Target, a PH domain-containing protein from Collinsella: MDLTRIDNNTLLFQDKGSGRFKDVKVYPNRIEVLKKGTFGGKHTEIVYLKDITGINRIKGCDVFLRNRLLTACVFSLSSRAKAQEFVNALNMVM

Starting nanobody (VHH), numbered sequentially along the chain: EVQLVESGGGLVQPGRSLTLSCAASGFTVGDSVLGWYRQAPGKQRELVAAINRNYILYADSVKGRFTISRDNAKNSIYLQMNSLRPEDTALYYCARIVIDPDGNAYHVWGQGTQVTVSS

Folding the sequences together gives this model.
């Protein structure tokens, strides 16, 4: 039996995203997104799931999460089906 | 002691089916996050399917062909694999996903069972 810890990098979900979202990944403890910035560069944002207090709603391809500061975090997925799968992945580990 | 014991792997022809089983001890599967992962030679280990109390998740490559299920009375999970393809050839692992109080995640792995899909 292999009981070794594989770390937090075991992927649960990935989607290419839409709009400014160029990659959306869910890991057991966090969401990693690659976003296109205002001036064209791309950067990675990390949202830790321990800081998310709930899933606010799905609107079209967009998923709205609520953080501890009571502000919304918005994630734009490539389709409505992918948005639902993103929510399912969050509900697997939240 | 936490243990996960996989069984059911083997050599099968493309288009056929296999059922993998994972018997758990030392914890209750119905209250846990469990999944099937696979690792083909030269590739990273990847999630195939996961199940918790209320939700099921599948990798895109297996949707519609594979089904994860749980039997709480036998403290076991299963992976029904239909319409097998050569690209499904891999070492398949049962795993428990544990999130510790600090928010770090780790896995408790079984030993794995080989599935080979070949003519």
């Amino acid at each position: 039996m292999d009981l070794t810890r594989i770390d937090n990098n075991t992927l649960l979900f990935q989607d290419k995203g839409s709009g400014r979202f160029k990659d959306v990944k869910v890991y057991p403890n966090r969401i990693e997104v690659l976003k296109k910035g205002t001036f064209g560069g791309k950067h990675t944002e990390i949202v830790y799931l321990k800081d998310i207090t709930g899933i606010n709603r799905i609107k079209g391809c967009d998923v709205f999460l609520r953080n501890r500061l009571l502000t919304a975090c918005v994630f734009s997925l490539s389709s409505r089906a992918k948005a639902q799968e993103f929510v399912n992945a969050l509900n697997m580990v939240m | 002691e936490v243990q996960l014991v996989e069984s059911g792997g083997g050599l099968v022809q493309p288009g056929r089916s296999l059922t993998l089983s994972c018997a758990a001890s030392g914890f209750t599967v119905g209250d846990s996050v469990l999944g099937w992962y696979r690792q083909a030679p030269g590739k990273q280990r990847e999630l195939v399917a996961a199940i918790n109390r209320n939700y099921i998740l599948y990798a895109d490559s297996v949707k519609g062909r594979f089904t994860i299920s749980r039997d709480n009375a036998k403290n076991s999970i299963y992976l029904q694999m239909n319409s097998l393809r050569p690209e499904d050839t891999a070492l398949y692992y049962c795993a428990r996903i544990v999130i510790d109080p600090d928010g770090n995640a780790y896995h408790v792995w079984g030993q794995g069972t080989q599935v080979t899909v070949s003519s």

All structures and binding outcomes reported here were predicted by computation, and none was measured in an assay.

## Round 1: H107S

The first replacement, H107S, tended to leave predicted binding unchanged. His107, in the binder's CDR3, had only grazed target Leu3, Thr4, Arg5, Asp7 and Thr10. Serine formed a backbone-to-backbone hydrogen bond with target Arg5 and also hydrogen-bonded to Asp7. These bonds may have done little more than replace bonds to water. The starting design remained the template, the best design so far and the basis for the next round.

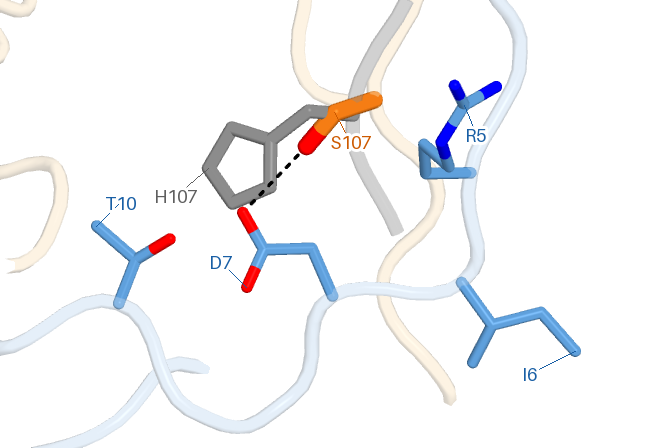
H107S, with the old side chain in gray, the new one in orange, and target Arg5, Ile6, Asp7 and Thr10 in blue. Dashes in these pictures mark polar contacts in a single prediction; a bond that most other predictions lack is treated as absent in the text.

## Round 2: Y55H

When Y55H was put into the binder, predicted affinity for the target fell. Tyr55, in CDR2, had both rested against target Asn91 and hydrogen-bonded to it. Histidine can also form hydrogen bonds, but its shorter reach may not have allowed the same arrangement. The variant could not be placed reliably on the target and was set aside.

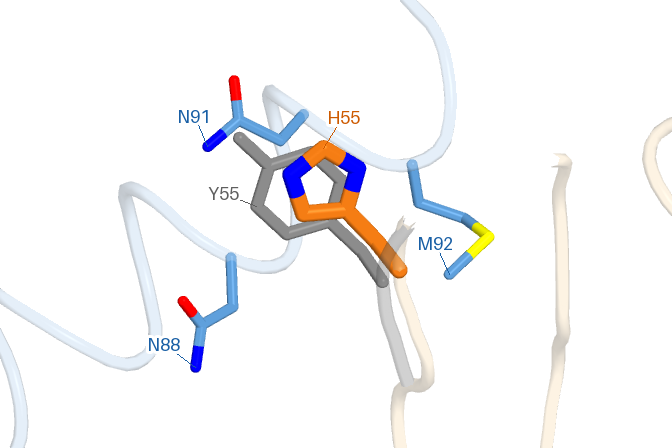
Y55H beside target Asn88, Asn91 and Met92.

## Round 3: L57R/A105H

Following L57R/A105H, the target was predicted to be bound less well than by the template. In CDR2, Leu57 had lain against target Leu12 and Ala89. In CDR3, Ala105 had touched target Pro28 and hydrogen-bonded through its backbone to Asn8. Both replacements brought larger, more polar groups to nonpolar contacts, so either could have been responsible. No dependable bound structure emerged to show their new contacts.

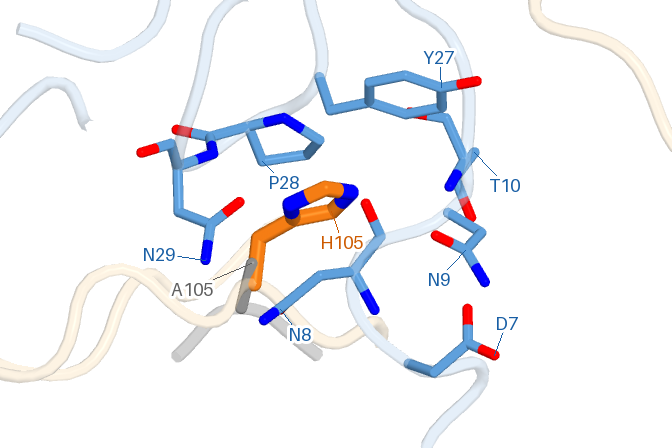
A105H, with the variant laid onto the template's pose, near target Asp7, Asn8, Tyr27 and Pro28.

## Round 4: L57F

Compared with the template, the L57F variant bound more weakly in the prediction. Phenylalanine preserved the hydrophobic character with which binder Leu57 had met target Leu12 and Ala89, so hydrophobicity alone appeared insufficient. A broad, rigid ring may have fitted this surface poorly, although the variant's placement was too uncertain to confirm that.

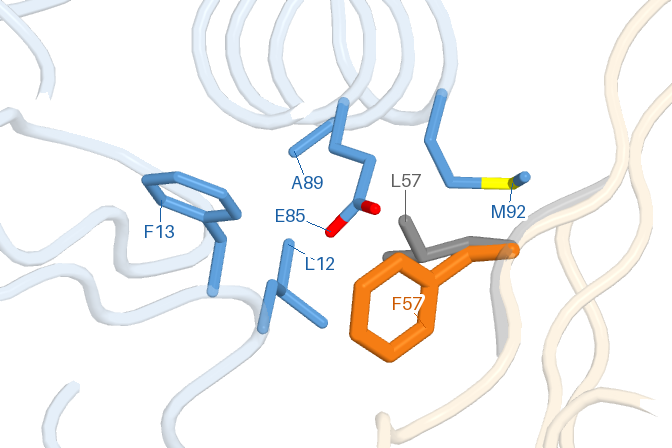
L57F, superimposed on the template's pose, with target Leu12, Phe13, Ala89 and Met92.

## Round 5: Y55I/V108I

The modelled interface after Y55I/V108I was less stable than the template's. At binder position 55, isoleucine removed the ring and hydroxyl of the tyrosine that had engaged target Asn91. In CDR3, it enlarged Val108, which had sat against target Leu3. Loss of the Asn91 contact would agree with round 2, but the new contacts were unresolved and the two effects could not be separated.

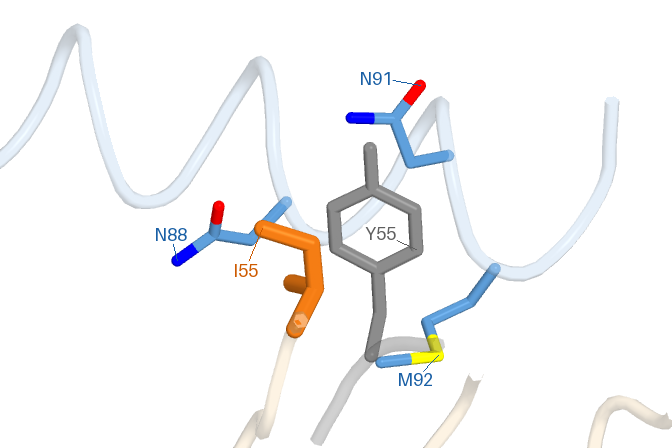
Y55I near target Asn88, Asn91 and Met92.

## Round 6: Y55F/N104P

The next pair, Y55F/N104P, tended to worsen predicted binding. Phenylalanine kept the ring of binder Tyr55 but had no hydroxyl to offer target Asn91. Asn104, in CDR3, had made only glancing contact with target Asn8, and proline there would have restricted the loop's backbone. With no trustworthy model of the complex, a lost hydrogen bond and an altered loop both remained possible causes.

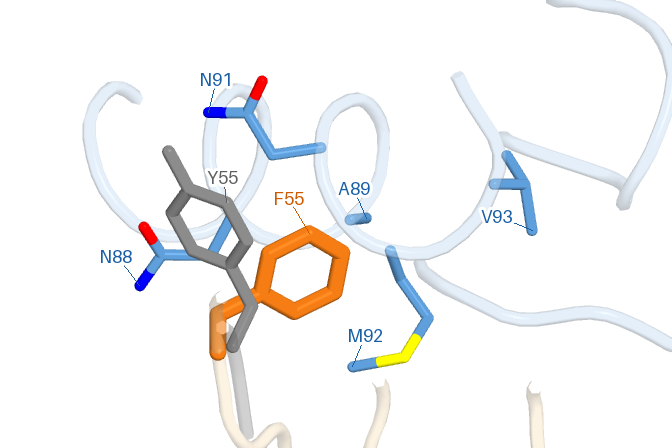
Y55F, overlaid on the template's pose, with target Asn88, Asn91 and Met92.

## Round 7: V33P/H107Y

When V33P/H107Y was introduced, computed affinity dropped below the template's. Val33, in CDR1, had pressed against target Met92, while binder His107 had skimmed the target's N-terminal segment. Proline removes a backbone amide hydrogen and could have distorted CDR1, and tyrosine could have crowded the surface near target Asp7 and Thr10. The variant's binding geometry was uncertain, and neither replacement was tested alone.

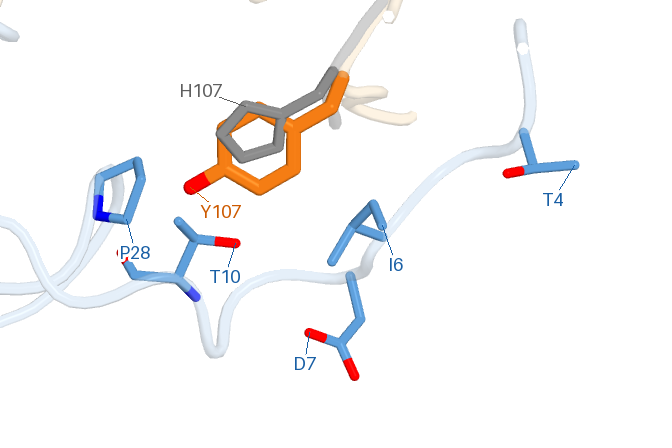
H107Y, laid onto the template's pose, among target Thr4, Ile6, Asp7 and Thr10.

## Round 8: N104L

Following N104L, the target was expected to be held less tightly than by the template. The faint contact between binder Asn104 and target Asn8 did not readily explain this, and the leucine's contacts could not be established. One possibility was that a small polar amide suited this part of CDR3 better than a hydrocarbon side chain.

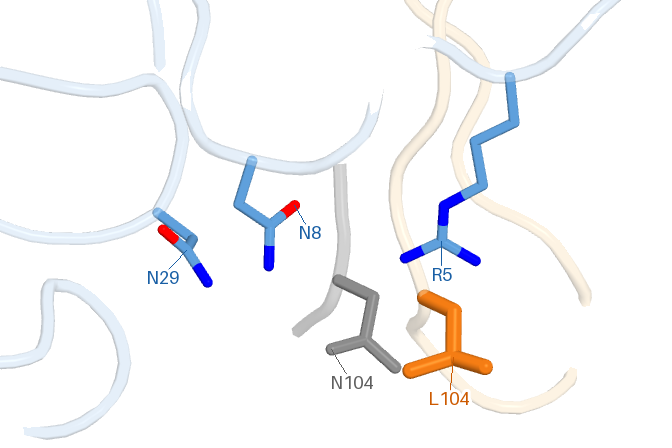
N104L, superimposed on the template's pose, with target Arg5, Asn8 and Asn29.

## Round 9: N52S

Against the template, the N52S variant was the weaker predicted binder. Asn52, in CDR2, had hydrogen-bonded to the backbone of target Asn91 and Met92 while leaning on Met92. Backbone groups in a helix have little freedom to move toward a partner, so the shorter serine probably could not reach them as well. No reliable bound arrangement was obtained.

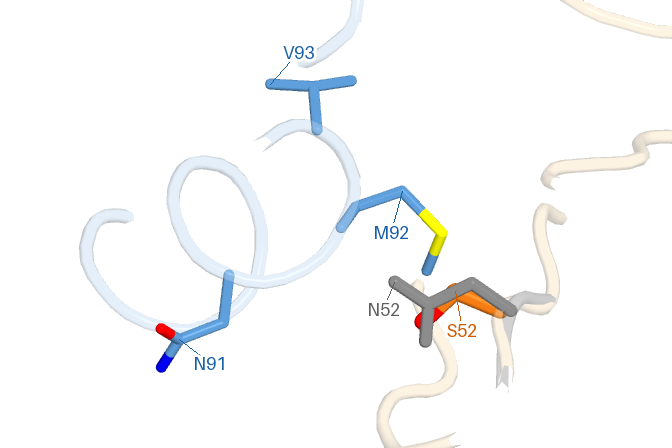
N52S, overlaid on the template's pose, beside target Asn91, Met92 and Val93.

## Round 10: A105Q

After A105Q, the interface was computed to be less stable, and the binder's position on the target was poorly defined. The methyl group of binder Ala105 had met target Pro28, with the backbone close enough to hydrogen-bond to target Asn8. Glutamine plausibly needed more room than this close approach allowed, as histidine may have in round 3.

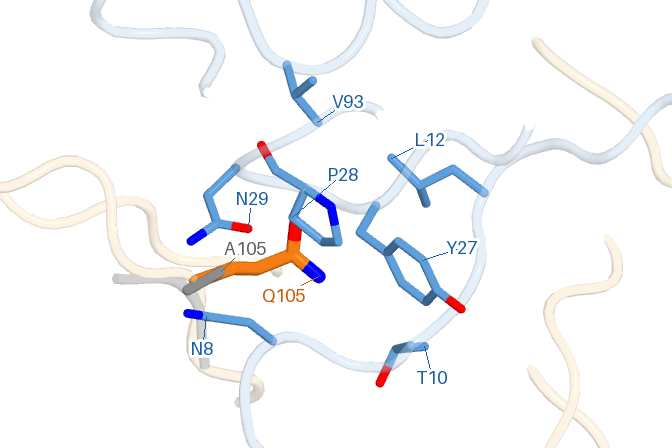
A105Q, laid onto the template's pose, near target Asn8, Thr10, Tyr27 and Pro28.

## Round 11: V33P/A105V

The combination V33P/A105V tended to weaken predicted binding. Proline again replaced the binder valine that had touched target Met92, and a branched side chain replaced the alanine next to target Pro28. The result was compatible with either a disturbed CDR1 or limited space at position 105, but the model was too uncertain to distinguish them. The starting design was still the template.

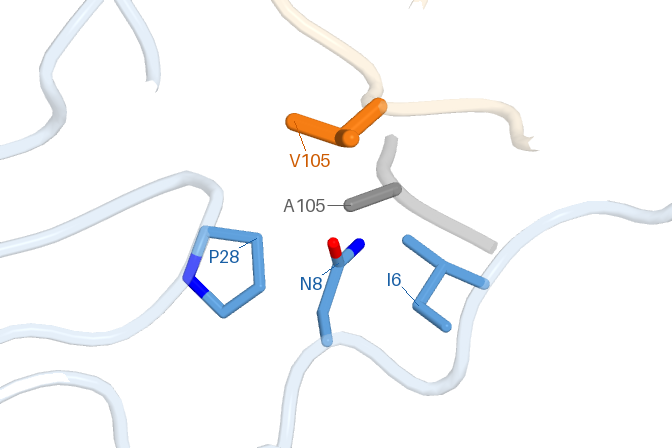
A105V with target Ile6, Asn8 and Pro28.

## Round 12: V33I

When V33I was put into the binder, predicted affinity rose sharply. Like valine, isoleucine lay against target Met92, and its extra carbon probably filled the space beside the methionine more completely while preserving the beta-branched shape. Contacts also appeared elsewhere: binder Leu57 reached target Asn88, and binder His107 hydrogen-bonded to target Thr10. The V33I variant became the template.

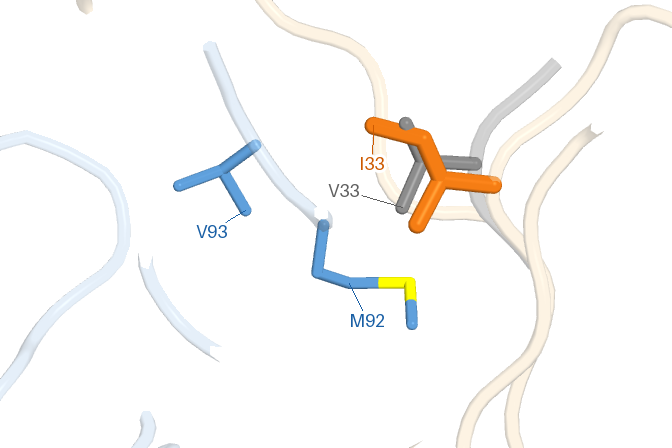
V33I beside target Met92 and Val93.

## Round 13: N52M

Following N52M, the target was predicted to be bound far less well than by the new template, and no credible complex was modelled. Methionine lacks the amide with which binder Asn52 had engaged the backbone of target Asn91 and Met92. Together with the serine result, this suggested that the position needed both hydrogen-bonding ability and sufficient reach.

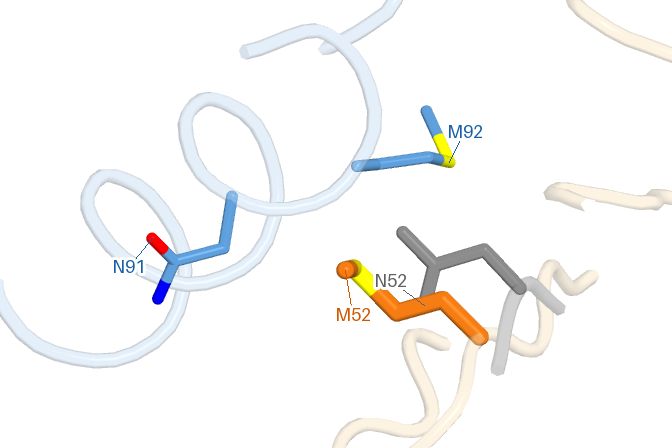
N52M next to target Asn91 and Met92.

## Round 14: N104P

Relative to the template, the N104P variant bound much more weakly in the computation. In this template, binder Asn104 had contacted target Ile6 and hydrogen-bonded to target Asn8, a larger role than in the starting design. The proline's contacts were undetermined. Like leucine, it lacked a polar side chain for Asn8, and it may also have strained CDR3.

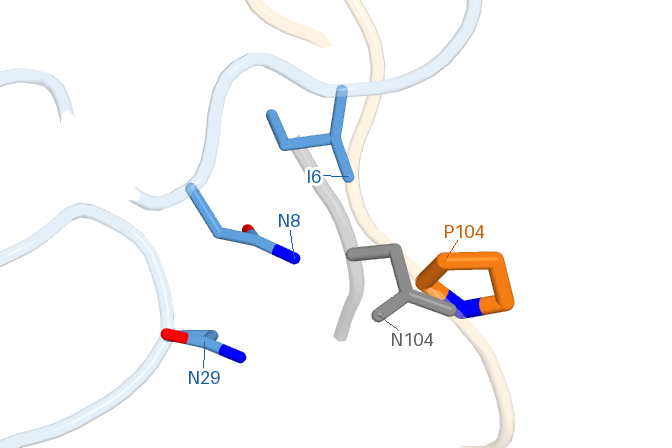
N104P with target Ile6, Asn8 and Asn29.

## Round 15: I33M/Y55G

The predicted interface after I33M/Y55G was far less stable than the template's. Methionine exchanged the branched binder side chain on target Met92 for a longer, more flexible one, and glycine removed the side chain that had engaged target Asn91. Earlier rounds made the loss of Tyr55 a likely contributor, but the bound structure was unresolved and the share due to I33M was unknown.

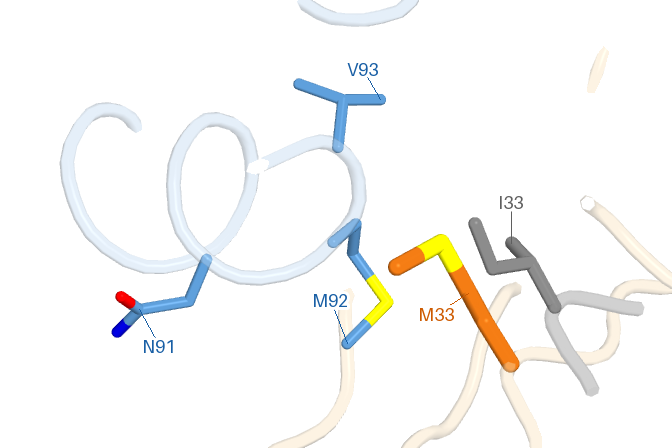
I33M near target Asn91, Met92 and Val93.

## Round 16: L57I/G103Y

The pair L57I/G103Y improved predicted binding by a wide margin. Binder Leu57 had contacted target Leu12, Asn88 and Ala89, and isoleucine kept Leu12 and Asn88 while trading Ala89 for Met92. In CDR3, Gly103 had only brushed target Asn8 and Asn29, whereas tyrosine spread across target Asn29, Leu49, Lys50 and Met94.

A large ring with a polar tip plausibly suited that mixed surface, and Ile57 may have helped enclose target Met92. Neither replacement was isolated, so the gain belonged to the pair, and both were carried into the template.

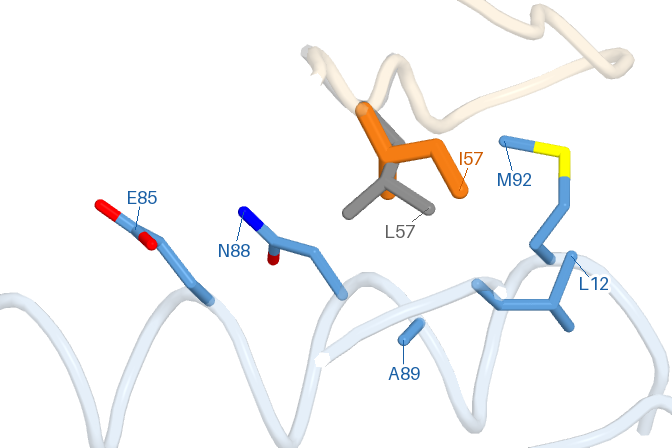
L57I among target Leu12, Asn88, Ala89 and Met92.

## Round 17: A50V/I57M

When A50V/I57M was introduced into CDR2, computed affinity fell steeply. Binder Ala50 and Ile57 had both bordered target Met92, with Ile57 also touching target Leu12 and Asn88. Valine may have overfilled the space beside Met92, or the flexible methionine may have fitted less snugly than isoleucine. The variant could not be positioned with confidence, and the template was retained.

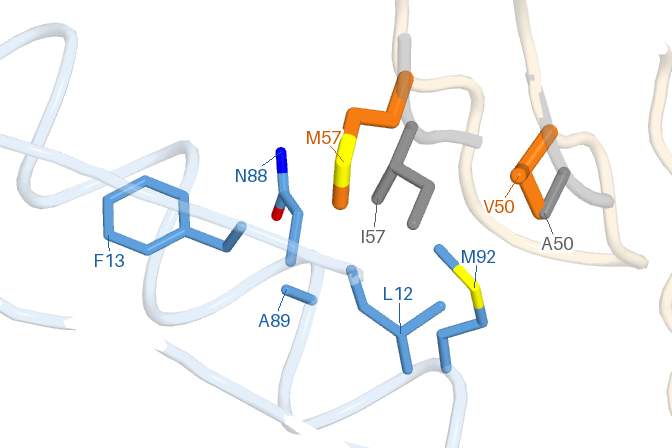
A50V/I57M with target Leu12, Phe13, Asn88, Ala89 and Met92.

## Round 18: V98I

Following V98I, the target was predicted to be bound better than by the template. Val98, in CDR3, had made no persistent target contact, and isoleucine only grazed target Met1, which hardly explained the gain. Elsewhere, binder Tyr37 gained a hydrogen bond to target Thr10 as binder His107 lost its own. Binder Ile57 also reached target Ala89, and binder Tyr106 met target Ile6. The larger side chain may therefore have acted indirectly by adjusting how CDR3 sat, and it was kept.

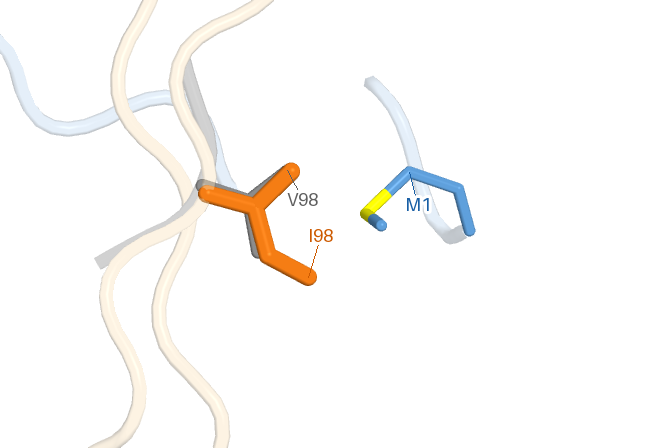
V98I beside target Met1.

## Final design and target preferences

The best design carried V33I/L57I/V98I/G103Y. It was predicted to bind far better than the starting nanobody, and its interface was modelled with confidence.

Final sequence: EVQLVESGGGLVQPGRSLTLSCAASGFTVGDSILGWYRQAPGKQRELVAAINRNYIIYADSVKGRFTISRDNAKNSIYLQMNSLRPEDTALYYCARIIIDPDYNAYHVWGQGTQVTVSS

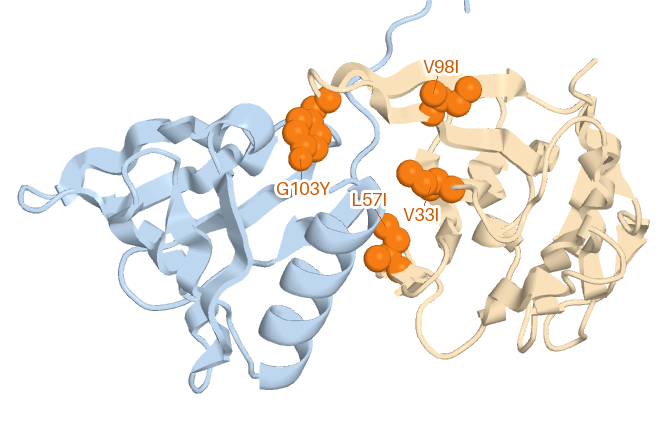
The whole final complex, with the target in pale blue, the binder in pale orange, and the side chains that differ from the start as orange spheres.

The predictions favored a closely fitted nonpolar surface around target Met92, supplied by binder Ile33, Ala50 and Ile57, with Ile57 extending to target Leu12, Asn88 and Ala89. Ile33 had the clearest support, having produced a large predicted gain alone. Beside this patch, they favored an asparagine at binder position 52 to hydrogen-bond to the target backbone, and a tyrosine at 55 to cover and hydrogen-bond to target Asn91.

In CDR3, the favored arrangement had isoleucine at 98, a polar amide at 104 facing target Asn8, and a small residue at 105 against target Pro28. Binder Tyr103 extended the interface to target Leu49, Lys50 and Met94, although its benefit was seen only together with Ile57. Position 107 accepted histidine or serine. Other contacts came from binder residues that were never varied: Ile99 on target Val93, Tyr106 on the target's N-terminal segment, framework Tyr37 and Leu47 around target Thr10, and framework Asp60 and Lys63 in salt bridges with target Lys82 and Glu85, respectively.

The predictions disfavored serine or methionine at binder position 52, histidine at 55, phenylalanine at 57, leucine or proline at 104, and glutamine at 105. Evidence against proline or methionine at 33, valine at 50, arginine or methionine at 57, and the other replacements at 55 and 105 came only from pairs and was less certain. Overall, the predictions favored modest, shape-matched additions of nonpolar bulk that left the hydrogen-bonding side chains at 52, 55 and 104 in place.